Target: regulator of telomere elongation helicase 1 (human; possibly one domain of it): SMGKQGQHAVSAYLADARRALGSAGCSQLLAALTAYKQDDDLDKVLAVLAALTTAKPEDFPLLHRFSMFVRPHHKQRFSQTCTDLTGRPYPGMEPPG
Starting binder, a minibinder and the first running best: MSEEEFREIIELFEEEIAEAVDEEGEEELLKFLKEVYKFIKIWFGDDATPEEVKDMLREVLEEYLQ

Folding the sequences together gives this model.
């Protein structure tokens, strides 16, 4: 069983992703998510995210919110990559100084 | 994958689906919903009860309409 807050966060993310990225972009994102579950390959899913979510700053929340799917051993790499891609501190880690 | 379960969900939410159809059309919306259903089954596996899967798909439709 999943919690209601987790259910809501996933449902809202997927709806927002289709709205922002269109059906083709959202389909690519879902395929990358499914593959990540199976192969644990963060680099592949990050390449897809970078292509889909960093062309416009208004889509950066889709990049940041993706953290809900990122496995614990990848959280630090994900945070650093988000910072590198956006030029903004990722809120999942305290920025230096 | 349960094609019967997905079809039952689509039949149950026929009105919400009709309202959510956009310029890409009903076929593309149904494709999206099927991809979301498959994602839920793979990502959550046994942690997602049939009621939770149904609730998530309904919520995706409702959020998309907003």
């Amino acid at each position: 069983s999943m919690g209601k807050q987790g259910q809501h966060a996933v449902s809202a993310y997927l709806a927002d992703a289709r709205r922002a990225l269109g059906s083709a972009g959202c389909s690519q994102l879902l395929a990358a998510l499914t593959a990540y579950k199976q192969d644990d390959d963060l680099d592949k899913v990050l390449a897809v995210l970078a292509a889909l979510t960093t062309a416009k700053p208004e889509d950066f929340p889709l990049l940041h919110r993706f953290s809900m799917f990122v496995r614990p051993h990848h959280k630090q790499r994900f945070s650093q990559t988000c910072t590198d891609l956006t030029g903004r501190p990722y809120p999942g880690m305290e920025p230096p100084g | 994958m349960s094609e019967e379960e997905f079809r039952e969900i689509i039949e149950l939410f026929e009105e919400e689906i009709a309202e959510a159809v956009d310029e890409e059309g009903e076929e593309e919306l149904l494709k999206f919903l099927k991809e979301v259903y498959k994602f839920i089954k793979i990502w959550f596996g046994d942690d997602a009860t049939p009621e939770e899967v149904k609730d998530m798909l309904r919520e995706v439709l409702e959020e998309y309409l907003q």

Both the structures and the binding outcomes below are computed, not measured: each mutant is judged from its predicted complex with the target and from how good that interface looks to the model.

## Mutant 1: E35I, E59G

Tell me if E35I (helix 2) and E59G (helix 3) together compromise binding.

Prediction: Yes, binding is compromised. E35 hydrogen-bonds to target S27; I35 instead packs on target S23, C26, S27 and L30. E59 hydrogen-bonds to target H8 and packs on H8 and S11, while G59 only grazes S11. The new greasy contacts probably don't repay the lost polar ones, though the two mutations aren't separated. The starting design remains the running best.

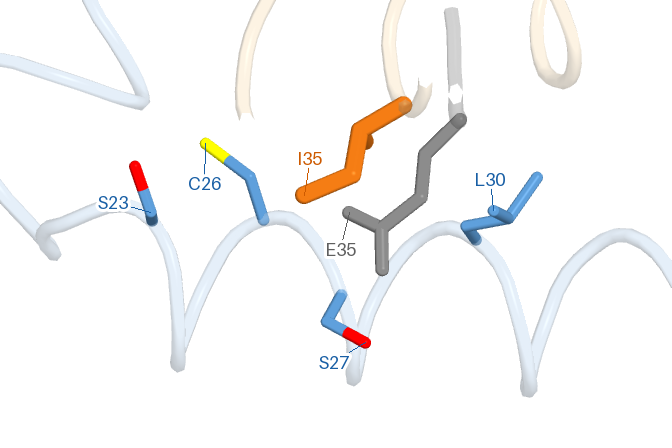
E35I, with the old side chain gray, the new one orange and target residues S23, C26, S27 and L30 blue. These views use one predicted model apiece and draw its polar contacts as dashes; some don't hold up in repeat predictions, and the text doesn't count them.

## Mutant 2: L29F, F39M

Categorise L29F plus F39M, both in helix 2: affinity-enhancing, affinity-reducing, or affinity-neutral.

Prediction: Affinity-enhancing. L29 has only a weak contact with target R18, whereas F29 packs firmly on it. M39 keeps F39's packing on target L14, L30 and L33 but gives up F69. Nearby, the binder's E24 loses its salt bridge with R18. The larger aromatic at 29 may help by covering R18, but the pair was tried together. This mutant becomes the running best.

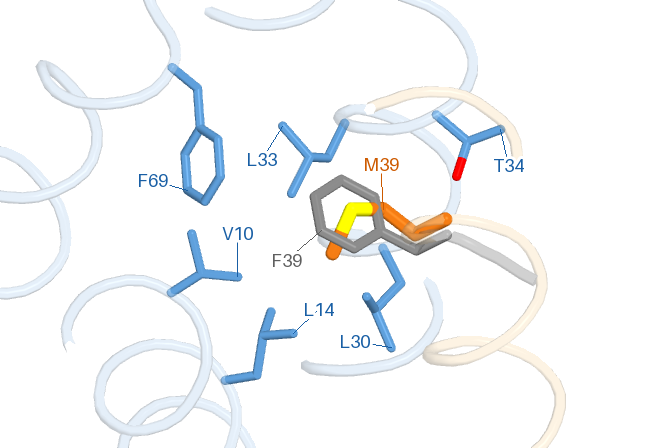
F39M beside target residues L14, L30, L33 and F69.

## Mutant 3: M56E, E59L, E63K

Can you tell me whether M56E, E59L and E63K, all in helix 3, improve or worsen binding to the target?

Prediction: They worsen it, by a wide margin. M56 packs on target Q7 and V10; E56 gives up V10 but gains hydrogen bonds to H8 and S11. L59 loses E59's hydrogen bonds to Q7 and H8, and packs on H8 and A12. K63 loses E63's hydrogen bond to H8 but forms a salt bridge with target D16. With so many contacts gained, the contacts alone don't explain so large a drop. The running best is unchanged.

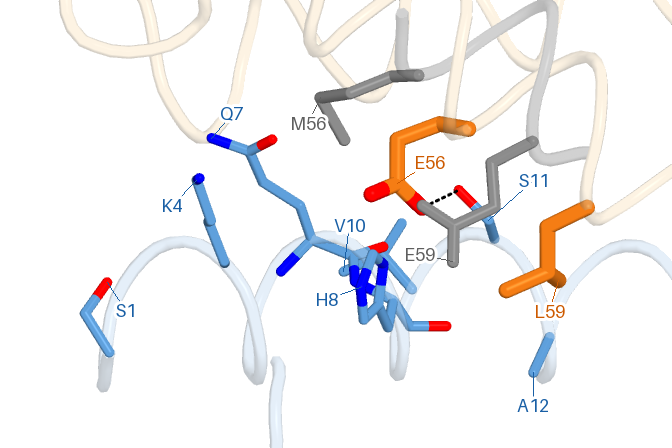
M56E and E59L near target residues Q7, H8, V10, S11 and A12.

## Mutant 4: E35I, E59G, L65A

Estimate whether E35I, E59G and L65A improve, impair, or maintain binding. The first pair returns here on the newer running best; L65 is in helix 3.

Prediction: Likely impair, and severely. I35 packs on target C26, S27 and L30 but can't keep E35's hydrogen bond to S27. G59 drops E59's hydrogen bonds to Q7 and H8, leaving a faint touch on S11. Position 65 has no steady target contact before or after. Losing two polar, acidic side chains is a plausible cause. The running best holds.

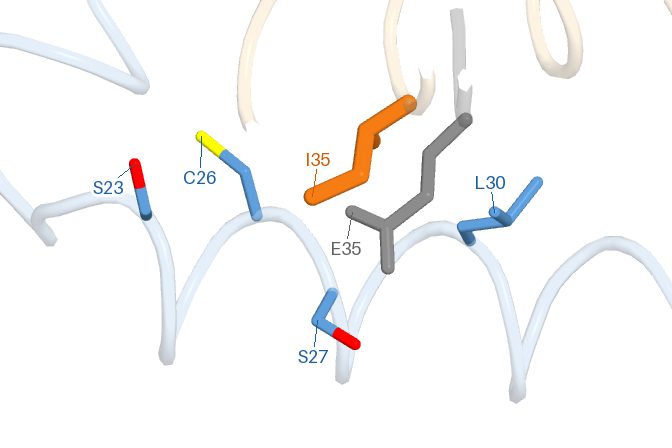
E35I in the newer design, with target residues S23, C26, S27 and L30.

## Mutant 5: D22W, M56S, E59H

True or false: with D22W (loop), M56S and E59H (both helix 3), the binder no longer binds the target as well as the running best.

Prediction: True, it binds far less well. D22's salt bridge with target R18 disappears, and W22 finds no steady contact, although the binder's E24 picks up R18. S56 hydrogen-bonds to Q7 but loses M56's packing on V10. H59 keeps only packing on Q7, without E59's hydrogen bonds to Q7 and H8. Small, polar serine is probably a poor stand-in for methionine against V10, but no mutation is isolated. The running best stays.

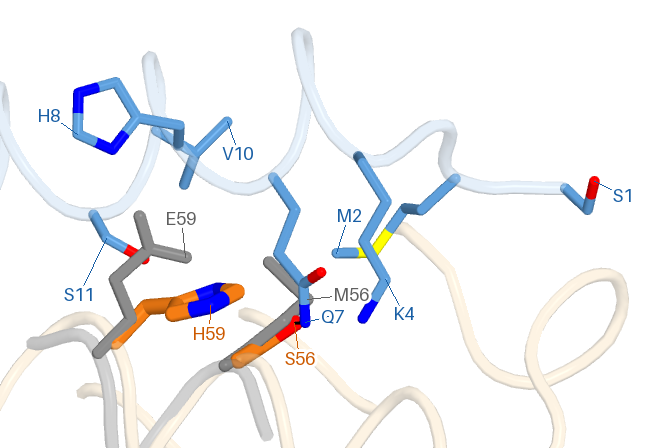
M56S and E59H around target residues Q7, H8, V10 and S11.

## Mutant 6: L12E, F44L

Tell me if L12E (helix 1) and F44L (helix 2) compromise binding.

Prediction: Yes, binding is compromised. Position 12 has no steady target contact with either residue. F44 packs on target V10, while L44 has just a slight contact with M2. Leucine's smaller, ringless side chain may cover this spot less well, though L12E could also contribute. The mutant is not carried forward.

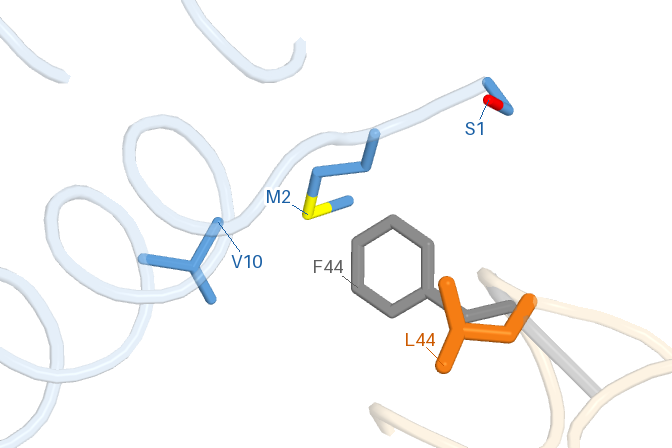
F44L near target residues S1, M2 and V10.

## Mutant 7: F29V, F44L, E59P

Categorise F29V and F44L (helix 2) with E59P (helix 3): affinity-enhancing, affinity-reducing, or affinity-neutral.

Prediction: Affinity-reducing, strongly so. In the running best, F29 packs on target R18, F44 on V10, and E59 hydrogen-bonds to Q7 and H8. The mutant's modelled pose is too uncertain to say what replaces them. Proline tends to disrupt helices, which may matter at 59, but the blame can't be divided. The running best remains.

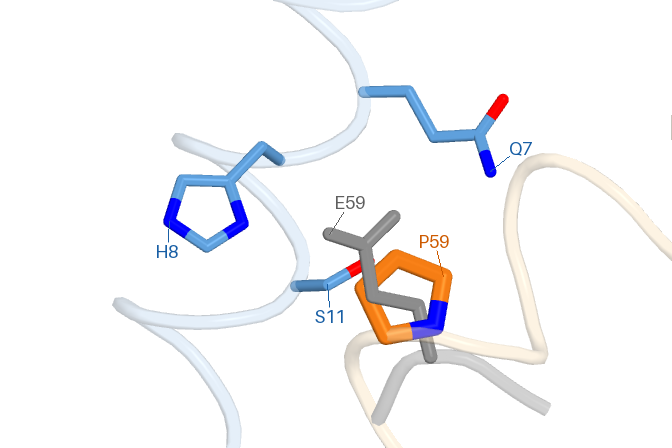
E59P laid onto the earlier design's pose, with target residues Q7, H8 and S11.

## Mutant 8: M39R, F44W, E63L

Can you tell me whether M39R and F44W (helix 2) with E63L (helix 3) improve or worsen binding to the target?

Prediction: They worsen it greatly. M39 packs on target L14, L30 and L33; R39 only skims A31 and T34. W44 keeps V10 and adds M2 and F69. L63 still packs on H8, S11 and A12 but loses E63's hydrogen bond to H8. A charged arginine is probably ill-suited to the leucines that M39 covers. The running best is kept.

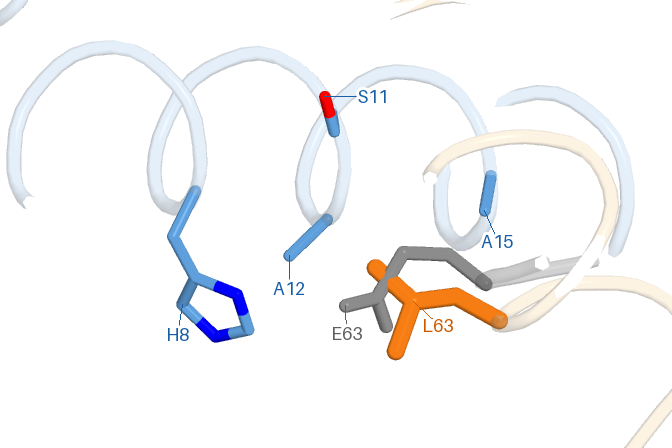
E63L near target residues H8, S11, A12 and A15.

## Mutant 9: F44H, E63Q

Estimate whether F44H (helix 2) and E63Q (helix 3) improve, impair, or maintain binding.

Prediction: Likely impair. Q63 retains all of E63's contacts: the hydrogen bond to target H8, packing on S11 and A12, and a backbone hydrogen bond to R19. H44 shifts from V10 to M2, and the binder's M39 loses L14. Histidine is more polar than phenylalanine, a possible reason it suits this greasy spot less, although E63Q's loss of charge isn't ruled out. The running best stands.

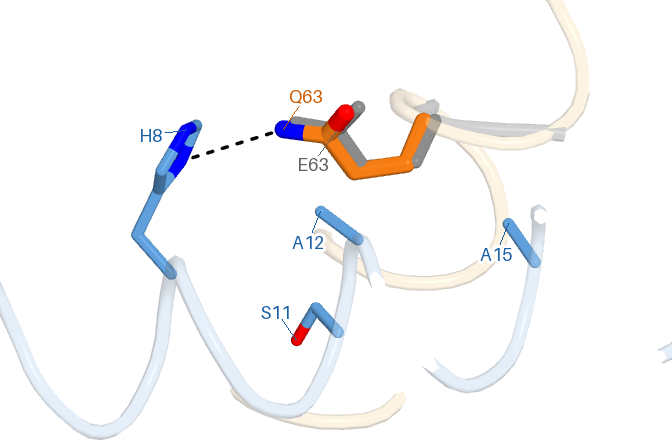
E63Q with target residues H8, S11, A12 and A15.

## Mutant 10: F32T, E52G, E59K

True or false: with F32T (helix 2), E52G and E59K (both helix 3), the binder no longer binds the target as well as the running best.

Prediction: True, it binds much less well. F32 packs on target R18, C26 and L30, and E59 hydrogen-bonds to Q7 and H8; E52 makes only a marginal contact with Q7. No trustworthy pose emerges for the mutant, so its new contacts are unknown. Threonine is too small to replace phenylalanine's packing, a likely but unisolated factor. Nothing is carried forward.

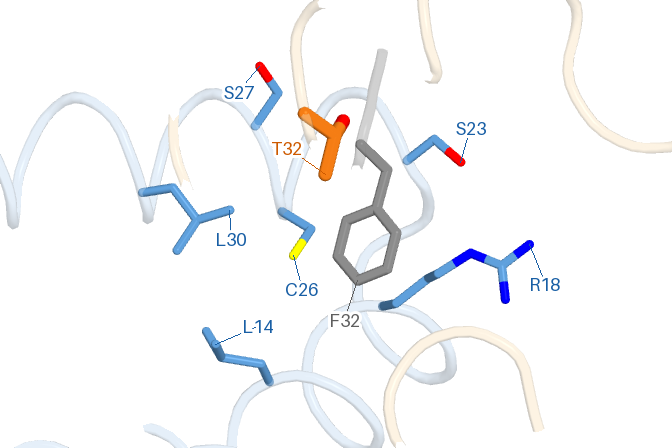
F32T among target residues R18, S23, C26, S27 and L30.

## Mutant 11: E28D, F29Y, F32L

Tell me if E28D, F29Y and F32L, all in helix 2, compromise binding.

Prediction: Yes, binding is heavily compromised. F29 packs on target R18, and F32 on R18, C26 and L30; E28 lightly touches R18 and S23. The mutant's placement is too doubtful to read. Y29 keeps an aromatic ring, but L32 doesn't, so weaker packing at 32 is one possible cause. The running best is untouched.

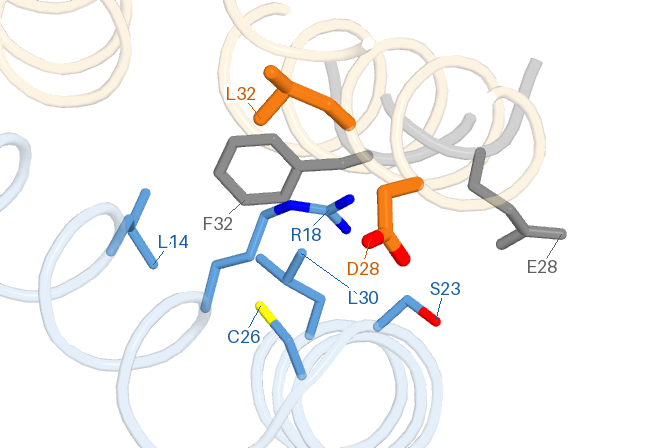
F32L and E28D laid onto the earlier design's pose, with target residues R18, S23, C26 and L30.

## Mutant 12: W43P, Y64K

Categorise W43P (helix 2) and Y64K (helix 3): affinity-enhancing, affinity-reducing, or affinity-neutral.

Prediction: Affinity-reducing, by a large margin. W43 packs on target L33, Y36, K37 and F69, and its side chain hydrogen-bonds to L33's backbone. Y64 packs on A15, R18 and R19. The model can't place the mutant reliably. Proline within helix 2 may disturb the helix itself, though Y64K adds a positive charge near two arginines as well. The running best persists.

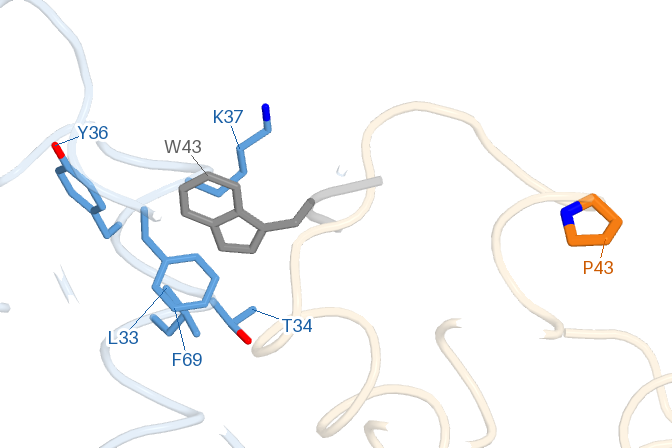
W43P laid onto the earlier design's pose, with target residues L33, Y36, K37 and F69.

## Mutant 13: M39W, V60K

Can you tell me whether M39W (helix 2) and V60K (helix 3) improve or worsen binding to the target?

Prediction: They worsen it markedly. M39 packs on target L14, L30 and L33, and V60 on S11. What W39 and K60 do instead is unclear, because the predicted pose isn't dependable. Tryptophan may be too bulky where methionine fits, but K60's charge is an equally open explanation. The running best is retained.

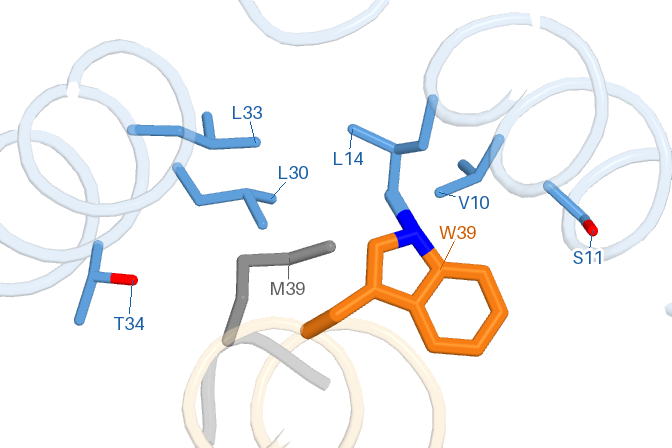
M39W near target residues L14, L30, L33 and T34.

## Mutant 14: F29R, W43M, E52K

Estimate whether F29R and W43M (helix 2) with E52K (helix 3) improve, impair, or maintain binding.

Prediction: Likely impair, and badly. R29 loses F29's packing on target R18 and finds no steady partner. M43 keeps K37 and F69 and gains V10, but loses L33 and Y36. K52 now packs on Q7. Two like charges, R29 and target R18, may repel each other; the other mutations could share the blame. The running best remains in place.

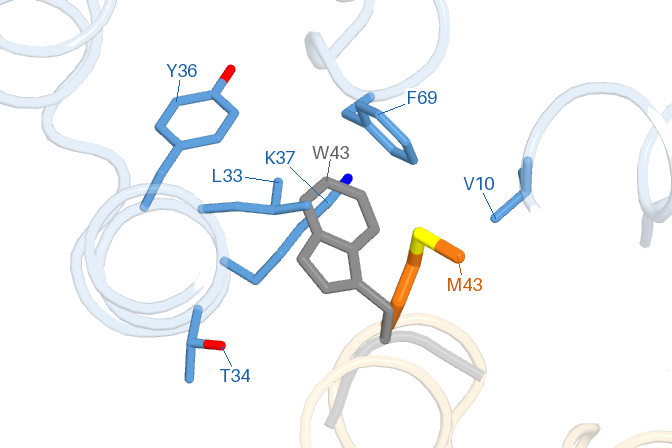
W43M with target residues V10, L33, Y36, K37 and F69.

## Mutant 15: E24H, F44L, E59N

True or false: with E24H (loop), F44L (helix 2) and E59N (helix 3), the binder no longer binds the target as well as the running best.

Prediction: True, it binds less well. E24 hydrogen-bonds to target S23, side chain and backbone; H24 merely brushes R18 and S23. L44 loses V10, and N59 keeps only faint contacts with Q7, H8 and S11. Asparagine is shorter than glutamate and uncharged, which may explain the weakened grip at 59. The earlier design stays the running best.

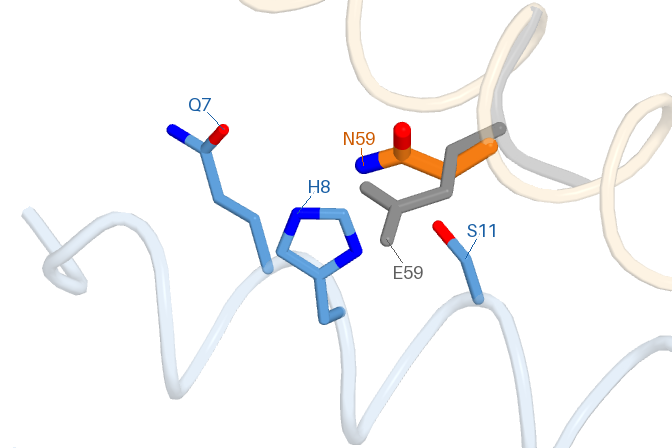
E59N beside target residues Q7, H8 and S11.

## Mutant 16: E24Q, E35D, E59P

Tell me if E24Q (loop), E35D (helix 2) and E59P (helix 3) compromise binding.

Prediction: Yes, binding is compromised, and severely. Q24 loses E24's contacts with target S23. D35 keeps the hydrogen bond to S27 and packing on L30. P59 still packs on S11 but can't replace E59's hydrogen bonds to Q7 and H8. Proline's lack of a polar side chain probably hurts here, though Q24 may too. The running best carries on.

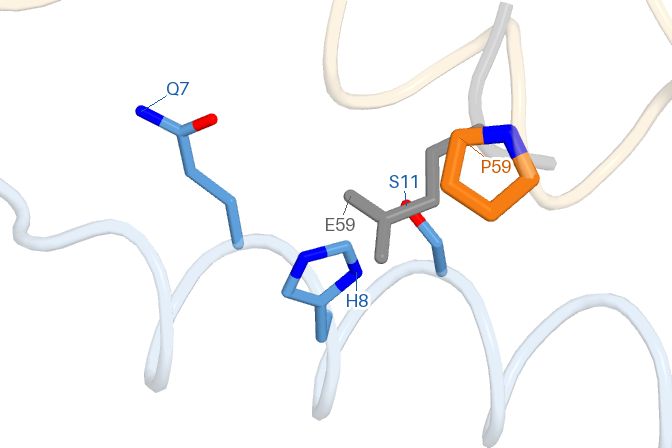
E59P with target residues Q7, H8 and S11.

## Mutant 17: E28Q, V36I, E63D

Categorise E28Q and V36I (helix 2) with E63D (helix 3): affinity-enhancing, affinity-reducing, or affinity-neutral.

Prediction: Affinity-neutral. Q28 touches target R18 and S23 as lightly as E28, and I36 packs on L14 and L30 just as V36 does. D63 loses the hydrogen bond to H8 but gains one to A12's backbone. These are modest changes in size, and D63 stays acidic, which plausibly explains the tie. With no gain, the running best is not replaced.

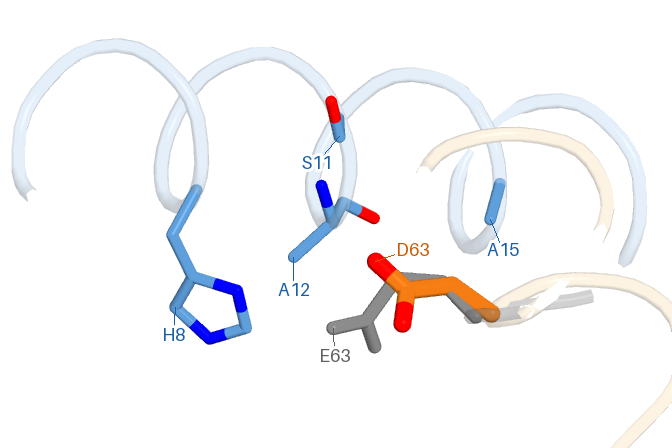
E63D near target residues H8, S11, A12 and A15.

## Mutant 18: F29W, F32S, W43K

Can you tell me whether F29W, F32S and W43K, all in helix 2, improve or worsen binding to the target?

Prediction: They worsen it drastically. F29 packs on target R18, F32 on R18, C26 and L30, and W43 on L33, Y36, K37 and F69. The mutant yields no pose firm enough to show their replacements. K43 would bring a positive charge close to target K37, a likely handicap, but F32S also removes a large greasy side chain. The running best survives.

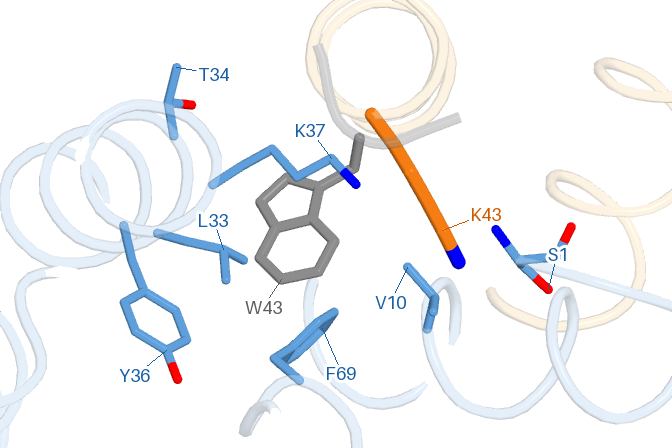
W43K laid onto the earlier design's pose, with target residues L33, Y36, K37 and F69.

## Mutant 19: W43Y, E52Q, Y64I

Estimate whether W43Y (helix 2), E52Q and Y64I (both helix 3) improve, impair, or maintain binding.

Prediction: Likely improve. Y43 keeps packing on target K37 but loses L33, Y36 and F69. Q52 has no steady contact. I64 still packs on A15, and its backbone still hydrogen-bonds to R19, but it gives up packing on R18 and R19. Elsewhere, the binder's E24 gains a hydrogen bond to target A24's backbone. These contacts don't account for the gain, and no single mutation can claim it. This mutant becomes the running best.

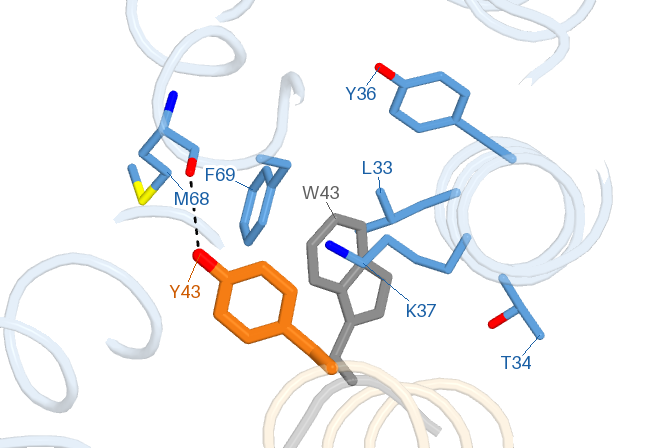
W43Y with target residues L33, Y36, K37 and F69.

## The overall best

The last mutant is the best design overall, predicted to bind better than the start. It carries L29F, F39M, W43Y, E52Q and Y64I: MSEEEFREIIELFEEEIAEAVDEEGEEEFLKFLKEVYKMIKIYFGDDATPEQVKDMLREVLEEILQ

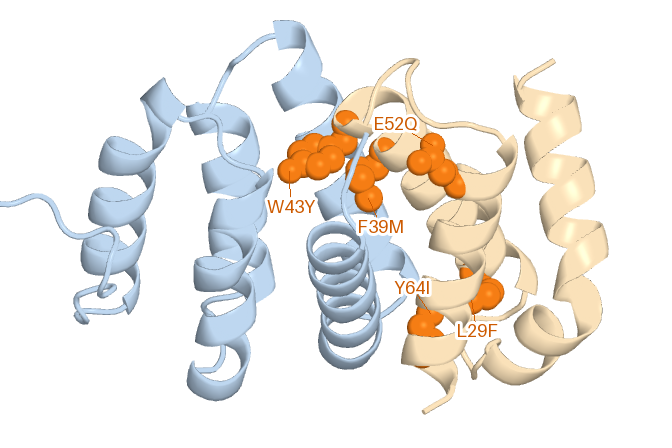
The whole final complex, target pale blue and binder pale orange, with side chains that differ from the start as orange spheres.

## What this target wants from a binder

The predictions favor a greasy helix 2. F32 covers target R18, C26 and L30, and every mutant replacing it (T, L or S) falls far behind. F29 packs on R18; V, Y, R and W all appear in much weaker mutants. At 39, methionine suits the leucine patch, while arginine and tryptophan accompany large losses. Position 43 accepts tyrosine beside K37, but not, in the combinations tried, proline, methionine or lysine. Keep F44: L, W and H all come with losses.

On helix 3, the predictions favor glutamate at 59, reaching Q7, H8 and S11; all six replacements (G, L, H, P, K, N) sit in losing mutants. Keep M56 against Q7 and V10. Position 63 tolerates aspartate, and 64 accepts isoleucine against A15. In the loop, acidic D22 and E24 suit R18 and S23.

Avoid prolines within these helices, and positive charges near R18, R19 and K37. Most of these mutations were tested in company, so each lesson is a lead, not proof.